# A nanobody against the helix and strand face of a UPF0235 protein

A surface that mixes charged and greasy side chains poses an awkward problem: a binder must cover the hydrocarbon without stripping water from charges it cannot pair. The site studied here, on UPF0235 protein GX648_06580 from the TACK group, is such a surface, with lysines and a glutamate among isoleucines and leucines.

Target sequence: MKINETKDGTTISIFVKPNSPKFKIEYDHEDIIVHSTEEPVKGKVNKEIIKEVGKLLGSKVEIISGLTSKQKVLLIINADKTDVEHTLKRAV

Starting nanobody: EVQLVESGGGLVQTGGSLRLSCTASGSIIDFAMWGWYRQVPGTQYELVAGITASGIPLYEDSVKGRFTISRDNAKNTLYLQMNSLKPEDTGMYYCAGFTVDDDDDSWGQGTQVTVSS

The predicted pose of the binder on its target:
Amino acid sequence: MKINETKDGTTISIFVKPNSPKFKIEYDHEDIIVHSTEEPVKGKVNKEIIKEVGKLLGSKVEIISGLTSKQKVLLIINADKTDVEHTLKRAV
Amino acid sequence: EVQLVESGGGLVQTGGSLRLSCTASGSIIDFAMWGWYRQVPGTQYELVAGITASGIPLYEDSVKGRFTISRDNAKNTLYLQMNSLKPEDTGMYYCAGFTVDDDDDSWGQGTQVTVSS
């Protein structure tokens, strides 16, 4: 898994698949795949990711890399790495 | 509700510069992202640059190194400094912001940027 501790929280490296029938996060050979229900227009995918990942992890989420790319890095603000790992593994 | 007003667009030659401004009427504290989008008629909106709530600037690859996004909280204003402009940067530029828990994004009226060869 591409999960790293930082001074501001925990970062996760994700790959985004847009236009999915439902929002979900899957864990595939250490990769984190986020399925977004939105079309990749007008920032709708980014908005859904920030909202749904934040809801899942109980923390504020920011995109810090990959603004217009399917490969993104998220910052989970003030989140502990171990808590993030455990929550993502249970959600799969 | 937050109203966004853009300014600073215009006609400029290739290699030139423009600075776009977006002034918010109301609180921007709940914006998860405050950024710039552009559209050429007949195409989809392109997300150009954004600033996260914590102030991290992000850019799409084609503008990285040429554009600089910044925010002045005292003036409630978002800026986009556009340098080394190319004809493919031509489009209507919109300032937009969204909150995680709000159904409505805030969008400006747009400001036209035209880059001649």
């Amino acid at each position: 898994m591409k999960i790293n501790e930082t001074k501001d929280g925990t970062t996760i490296s994700i790959f985004v698949k847009p236009n999915s029938p439902k929002f979900k996060i899957e864990y595939d050979h250490e990769d984190i795949i986020v399925h977004s229900t939105e079309e990749p227009v007008k920032g709708k995918v980014n908005k859904e990711i920030i909202k749904e990942v934040g809801k899942l992890l109980g923390s504020k989420v920011e995109i810090i890399s990959g603004l217009t790319s399917k490969q993104k890095v998220l910052l989970i603000i003030n989140a502990d790495k171990t808590d993030v790992e455990h929550t993502l593994k249970r959600a799969v | 509700e937050v109203q966004l007003v853009e300014s600073g667009g215009g006609l400029v030659q290739t290699g030139g510069s423009l600075r776009l401004s977006c002034t918010a009427s109301g609180s921007i504290i709940d914006f998860a992202m405050w950024g710039w989008y552009r559209q050429v008629p007949g195409t989809q909106y392109e997300l150009v640059a954004g600033i996260t709530a914590s102030g991290i600037p992000l850019y799409e690859d084609s503008v990285k190194g040429r554009f600089t996004i910044s925010r002045d909280n005292a003036k409630n204003t978002l800026y986009l400094q556009m340098n080394s402009l190319k004809p493919e940067d031509t489009g209507m530029y919109y300032c937009a912001g969204f909150t995680v828990d709000d159904d409505d994004d805030s969008w400006g009226q747009g400001t036209q940027v035209t880059v001649s060869s």

All structures and binding effects here are predictions and may be mistaken. Residues are numbered sequentially along each chain, without an antibody numbering scheme.

At the start, the nanobody's CDR2 loop lay along target residues Glu62 to Leu67, while CDR3 met the helix carrying target Lys47, Ile50 and Lys51. The framework covered target Val41 to Gly43, along with Leu67 and Thr68. Each mutant was compared with the working design, the best found up to that point, and every change refers to the nanobody.

## CDR2 and CDR3, on strand and helix

The first mutant combined A53V and V100I. Ala53 in CDR2 had grazed target Glu62, and Val100 in CDR3 had rested against target Lys51. Computed binding went down, and no reliable pose emerged. Both changes added bulk, so crowding was possible, but neither could be blamed individually.

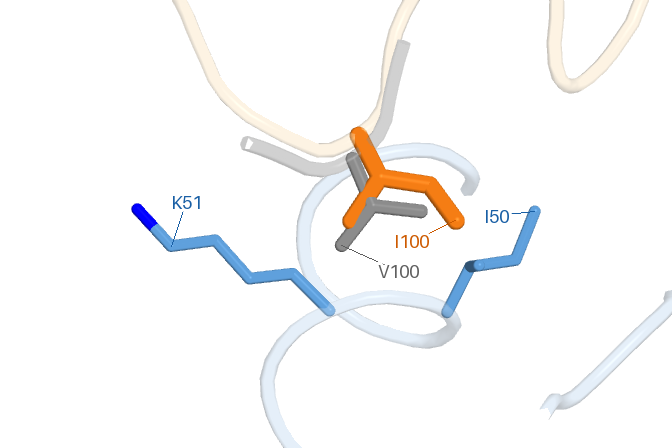
V100I near target Ile50 and Lys51, with the old side chain in gray, the new one in orange and target residues in blue. Only one of the repeated predictions is pictured each time, with dashes for its possible hydrogen bonds; only those that persist from model to model count as bonds in the text.

V100I was next paired with S54F. Ser54 had hydrogen-bonded to target Glu62 through both backbone and side chain. Again computed binding fell, and the placement was uncertain. Phenylalanine has no hydroxyl to offer a carboxylate, although the shared V100I could also have been responsible.

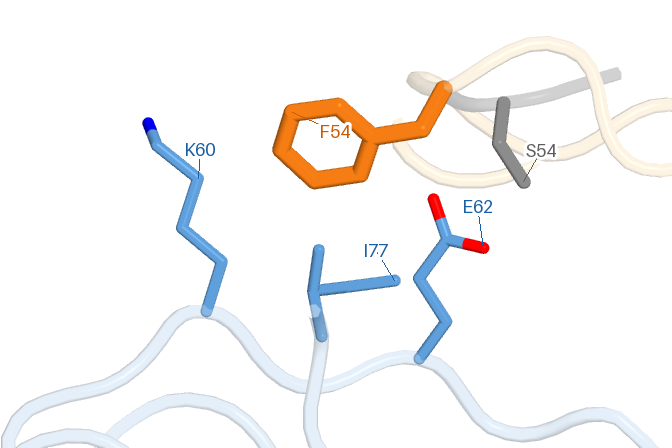
S54F beside target Lys60, Glu62 and Ile77.

S54P and F98T replaced that same serine and the CDR3 ring lying against target Lys47 and Ile50. Computed binding dropped sharply, with no dependable pose. Proline lacks both a hydroxyl and a backbone NH, and threonine covers much less surface than phenylalanine, so either loss might have mattered.

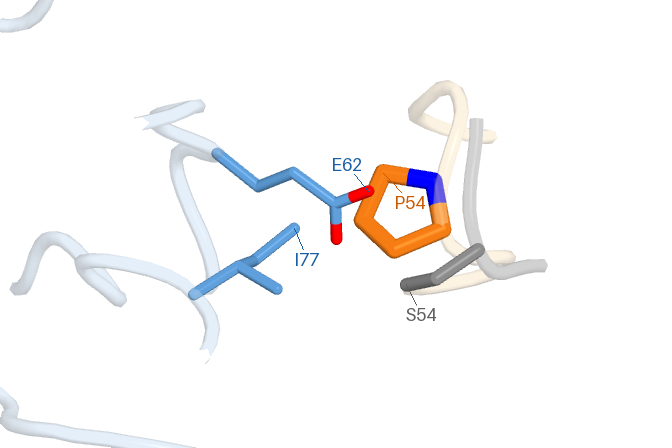
S54P laid onto the earlier design's pose, near target Glu62 and Ile77.

## Position 28 in CDR1

I28T changed a residue that had made no lasting contact with the target. Computed binding rose greatly, and this mutant became the working design. Thr28 also stayed clear of the target, but Asp103 in CDR3 gained a backbone hydrogen bond to target Lys47. Meanwhile, nanobody Gln44 left target Val41 and nanobody Val100 left target Lys51. The benefit was presumably indirect, perhaps through the way the loops settled.

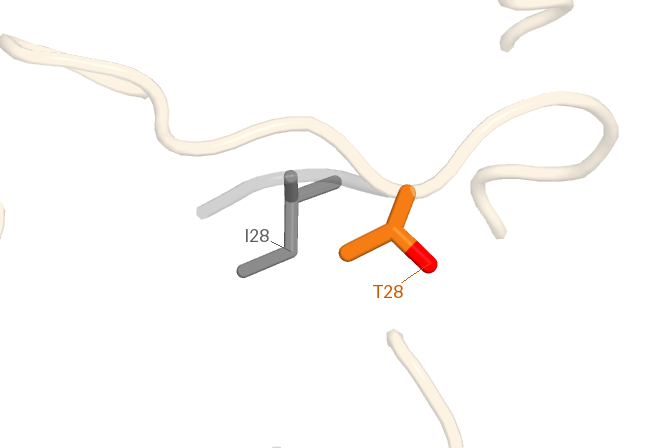
I28T with the old binder laid onto the new pose, and no target residue close enough to draw.

## Around the target's Glu62 strand

L58M altered the CDR2 leucine nestled against target Ile63, Ile64 and Leu67. This change alone sent computed binding far down and left the pose unresolved. Methionine is also hydrophobic, but longer and unbranched, which suggested that this patch needed leucine's particular shape.

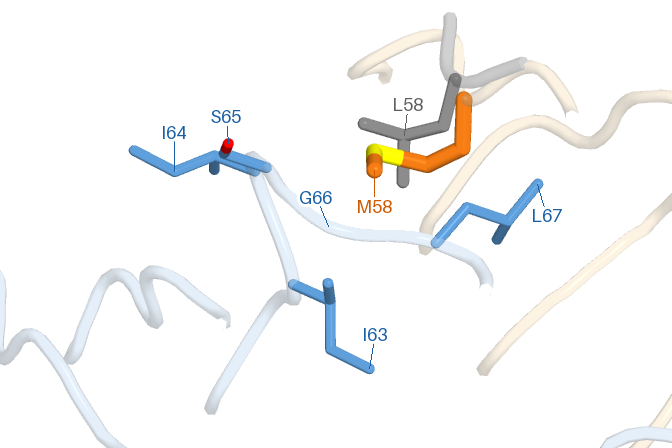
L58M laid onto the earlier design's pose, against target Ile63, Ile64, Ser65, Gly66 and Leu67.

T52V came with Y59F. Thr52 had touched and hydrogen-bonded to target Glu62, whereas Tyr59 had only brushed target Leu67. Computed binding decreased. Val52 still touched Glu62 but lost the hydrogen bond, Phe59 remained peripheral, and Val100 regained contact with target Lys51. Valine is nearly threonine's shape, making the missing hydroxyl at 52 the likelier cause, though Y59F was not tested separately.

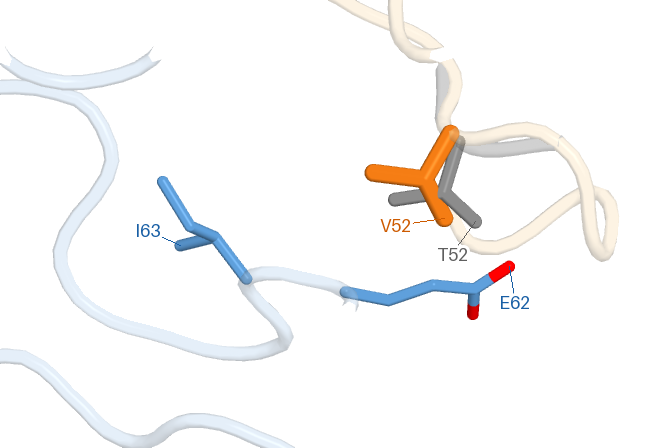
T52V next to target Glu62 and Ile63.

S54A and L58I changed the serine bonded to target Glu62 and the leucine on the neighboring hydrophobic patch. A steep fall in computed binding followed, and the mutant could not be placed reliably. Alanine removed a hydrogen-bond donor while isoleucine moved the branch toward the backbone, and either could have spoiled the fit.

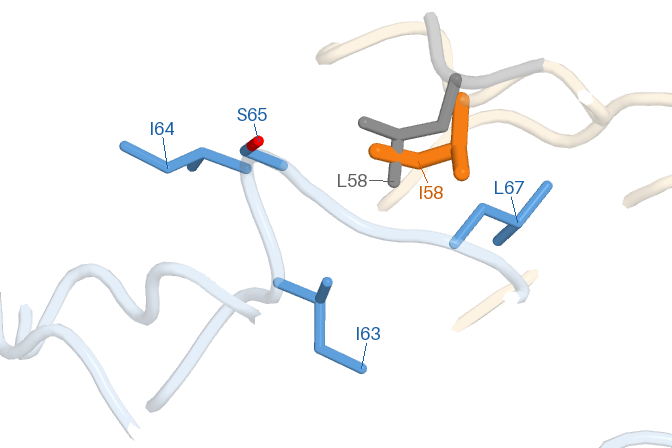
L58I laid onto the earlier design's pose, near target Ile63, Ile64, Ser65 and Leu67.

Another mutant carried T52K and D103Q. Thr52 had bonded to target Glu62, and Asp103 had formed a salt bridge with target Lys51 besides its backbone bond to Lys47. Computed binding went down heavily, without a credible pose. Lysine might seem a natural partner for glutamate, but it may have been too long here, and glutamine gave up the charge that had paired with Lys51.

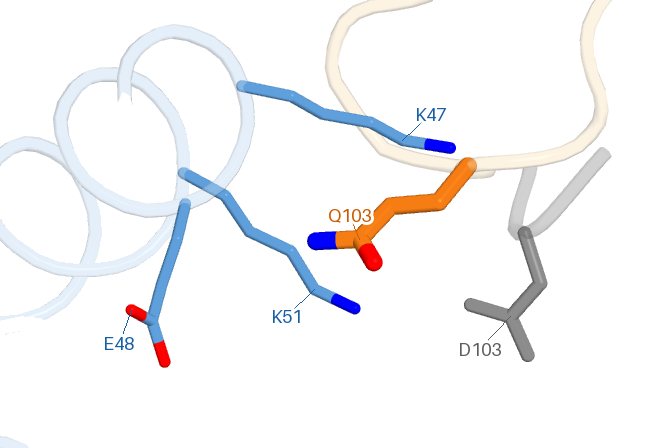
D103Q laid onto the earlier design's pose, near target Lys47, Glu48 and Lys51.

S54Y with L58G revisited the serine at target Glu62 and the leucine against target Ile63, Ile64 and Leu67. Computed binding was much lower, and no pose was trustworthy. Glycine would leave the hydrophobic patch uncovered, while tyrosine would demand far more room than serine.

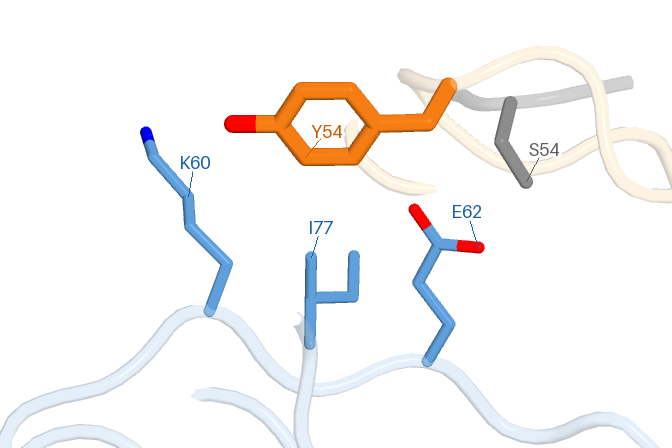
S54Y among target Lys60, Glu62 and Ile77.

T52Y and D105W put aromatic rings in place of the threonine bonded to target Glu62 and the aspartate salt-bridged to target Lys47. The result was a large drop in computed binding and an uncertain placement. Crowding at 52 and the lost charge at 105 were both plausible causes.

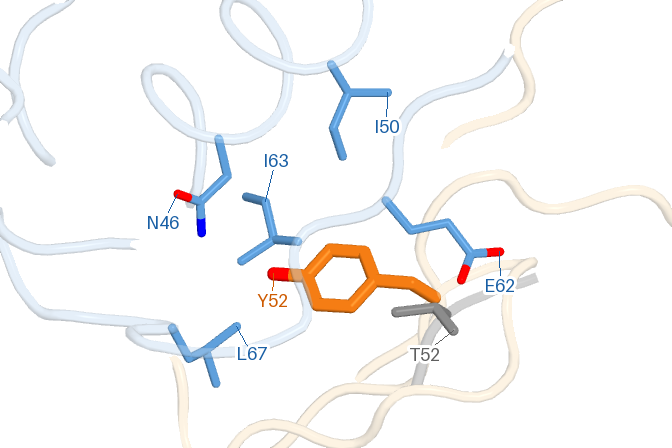
T52Y laid onto the earlier design's pose, near target Asn46, Ile50, Glu62, Ile63 and Leu67.

A53P replaced the alanine that had scarcely reached target Glu62. Computed binding went up, and the proline was carried forward. Pro53 sat against Glu62, and Val100 now contacted target Ile50 and Lys51. Proline restricts the backbone, so it may have steadied the turn between the hydrogen-bonding residues 52 and 54. Valine, tried earlier alongside V100I, would not have imposed the same constraint.

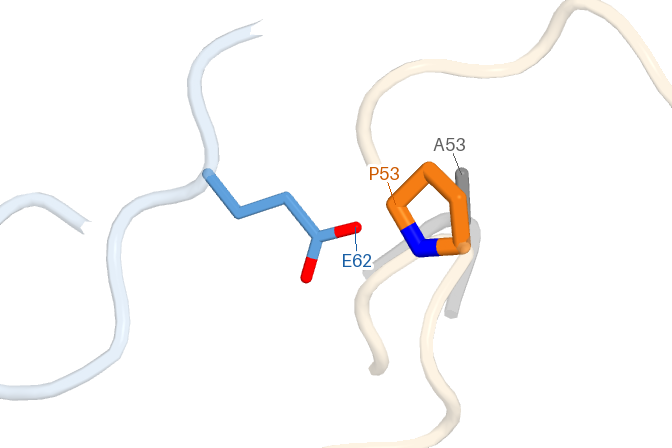
A53P beside target Glu62.

I56Y was combined with T99N. Ile56 had leaned on target Ile64, and Thr99 in CDR3 had just skimmed target Lys47. Computed binding increased, and both changes entered the working design. Tyr56 reached target Leu75 as well as Ile64, Leu58 added contact with target Ser65, and Asn99 stayed marginal. Wider coverage by the ring was an appealing explanation, but the pair could not be separated.

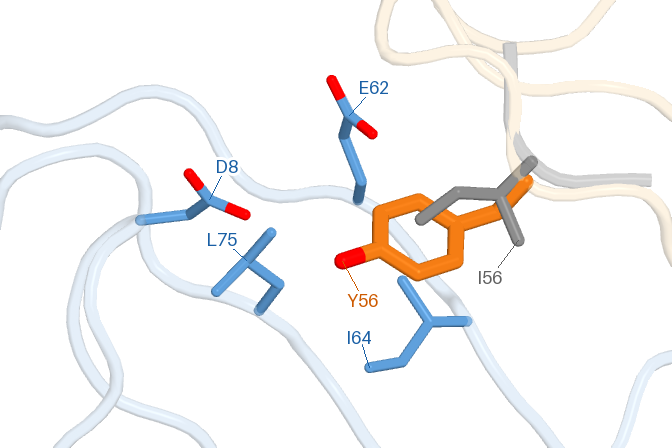
I56Y near target Asp8, Glu62, Ile64 and Leu75.

## CDR1 and its CDR2 neighbors

T28I restored the original isoleucine where threonine had been making no stable target contact. Computed binding fell a long way. Ile28 made none either, yet the backbone bond from Asp103 to target Lys47 disappeared. This mirrored the earlier result and supported an indirect link between position 28 and CDR3, although the contacts did not reveal how it worked.

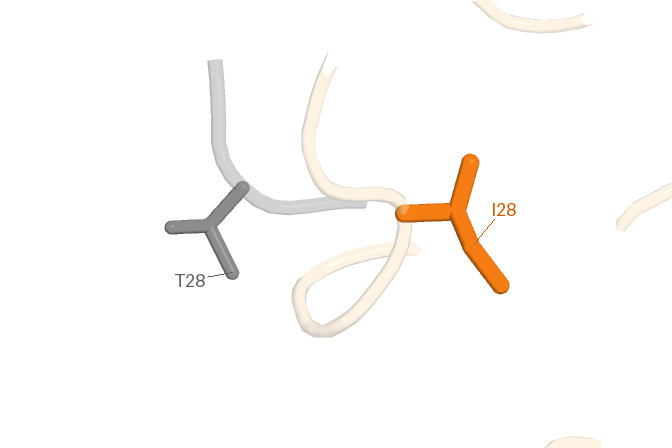
T28I with the old binder laid onto the new pose, and no target residue near enough to show.

M33N was tried with the reversion Y56I. Met33 in CDR1 had lightly touched target Ile63 and Leu67, and Tyr56 had covered target Ile64 and Leu75. Computed binding declined steeply, with no convincing pose. Since Ile56 had supported a pose in earlier designs, the polar asparagine near hydrophobic residues may have contributed.

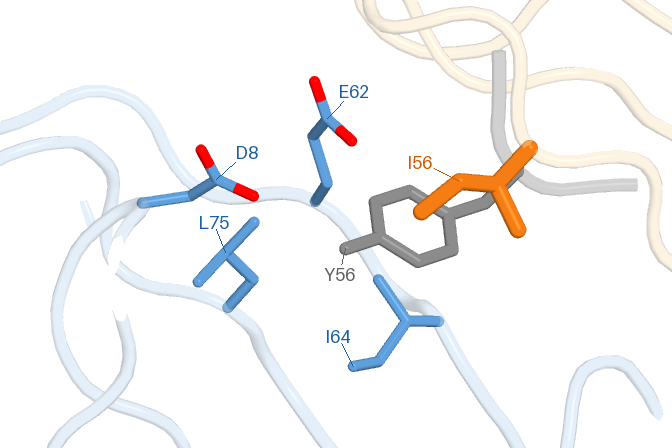
Y56I near target Asp8, Glu62, Ile64 and Leu75.

T52S trimmed a methyl group from the threonine that touched and hydrogen-bonded to target Glu62. Computed binding held about level, and the working design stayed as it was. Ser52 kept both interactions, suggesting that the hydroxyl mattered more than the methyl.

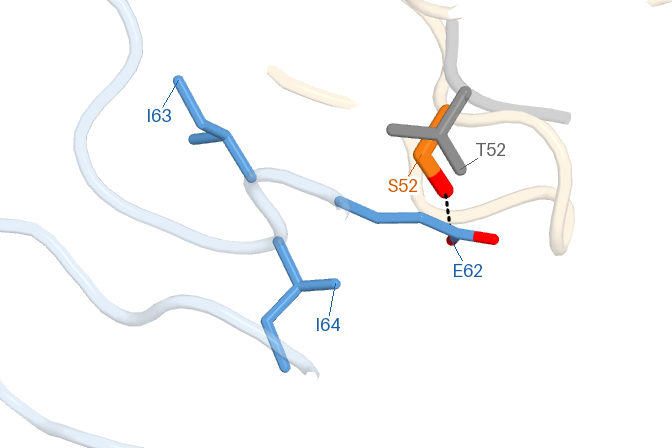
T52S beside target Glu62, Ile63 and Ile64.

T52S was then joined by A32D, at a CDR1 alanine that had only grazed target Ile50. Computed binding went up, and both changes were kept. Ser52 preserved the bond to target Glu62, while Asp32 made firmer contact with Ile50. Because T52S alone had been neutral, A32D probably supplied the gain. An acid might suit this lysine-rich helix, but no salt bridge from Asp32 appeared.

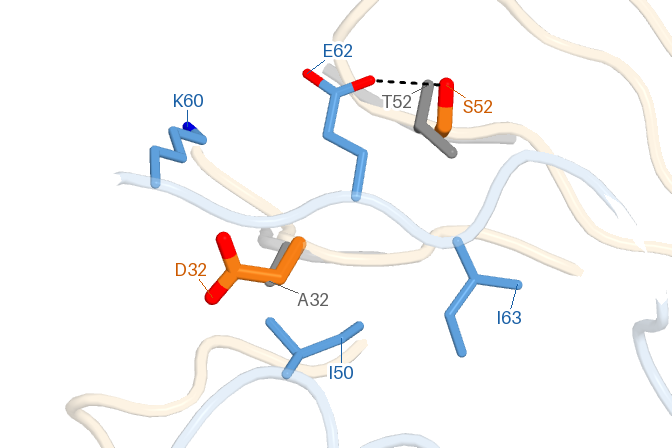
T52S and A32D with target Ile50, Lys60, Glu62 and Ile63.

## Position 54 at target Glu62

S54H and Y59W enlarged the serine bonded to target Glu62 and the tyrosine at the fringe of target Leu67. Computed binding sank considerably. Yet His54 kept the hydrogen bonds and lay against Glu62 and target Ile77, Trp59 remained peripheral, and Met33 settled onto Leu67. These contacts did not explain the loss, though strain from either larger ring was possible.

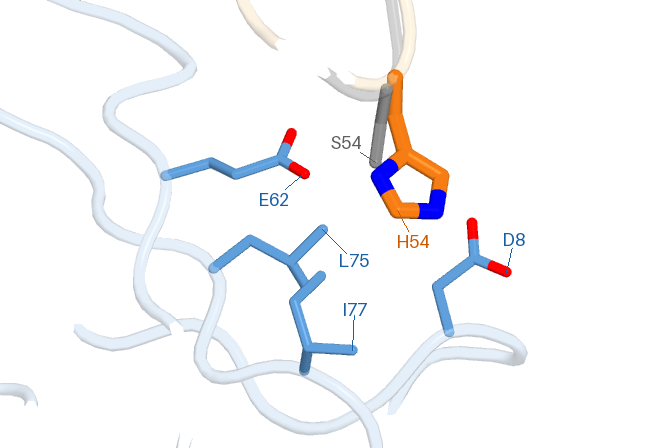
S54H among target Asp8, Glu62, Leu75 and Ile77.

S54Y, this time alone, replaced the serine whose backbone and hydroxyl both bonded to target Glu62. Computed binding went far down. Tyr54 touched target Asp8, Glu62 and Ile77 and retained the backbone bond, but the side-chain bond was gone. Extra contact apparently could not replace a small, well-placed hydroxyl, a reading consistent with every mutant at this position.

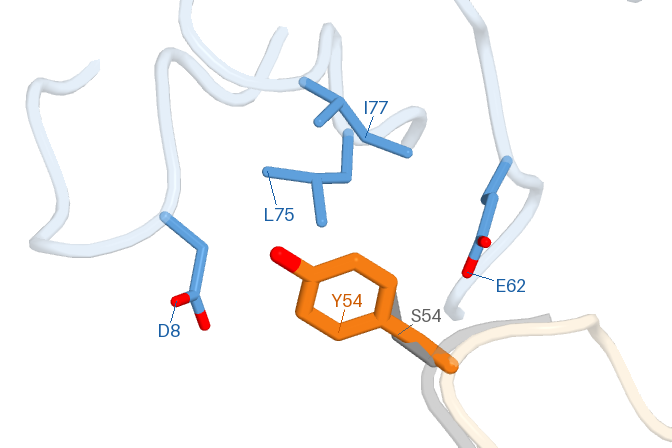
S54Y among target Asp8, Glu62, Leu75 and Ile77.

## The whole interface

The best design carried I28T, A32D, T52S, A53P, I56Y and T99N. Its computed binding was far above that of the starting nanobody, and its interface was modelled with confidence.

Final nanobody: EVQLVESGGGLVQTGGSLRLSCTASGSTIDFDMWGWYRQVPGTQYELVAGISPSGYPLYEDSVKGRFTISRDNAKNTLYLQMNSLKPEDTGMYYCAGFNVDDDDDSWGQGTQVTVSS

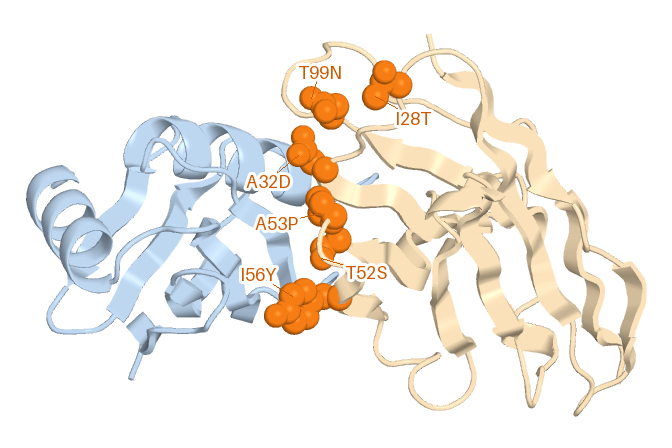
The final complex, with the target in pale blue, the binder in pale orange and side chains that differ from the start as orange spheres.

At target Glu62, the predictions favored small hydroxyl side chains: serine or threonine at nanobody position 52 and serine at 54, with proline between them. On the adjacent hydrophobic patch, they favored leucine at 58 against target Ile63, Ile64 and Leu67. Tyrosine at 56 covered Ile64, though its benefit was seen only together with Asn99.

On the target's helix, the preferred design placed nanobody Phe98, Val100 and Asp32 against Ile50. Target Lys47 received backbone bonds from nanobody Asp102 and Asp103 and a salt bridge from Asp105. Threonine was strongly favored over isoleucine at nanobody position 28, despite lying off the interface. The framework contacts went untested: Tyr37, Tyr45 and Trp107 on target Lys42, and Leu47 and Glu60 around target Thr68.

The predictions argued against bulky or hydroxyl-free residues at 52 and 54, reshaping Leu58, and removing the CDR3 acids at 103 and 105. Of those warnings, only L58M and S54Y rested on single changes, and the rest came from pairs.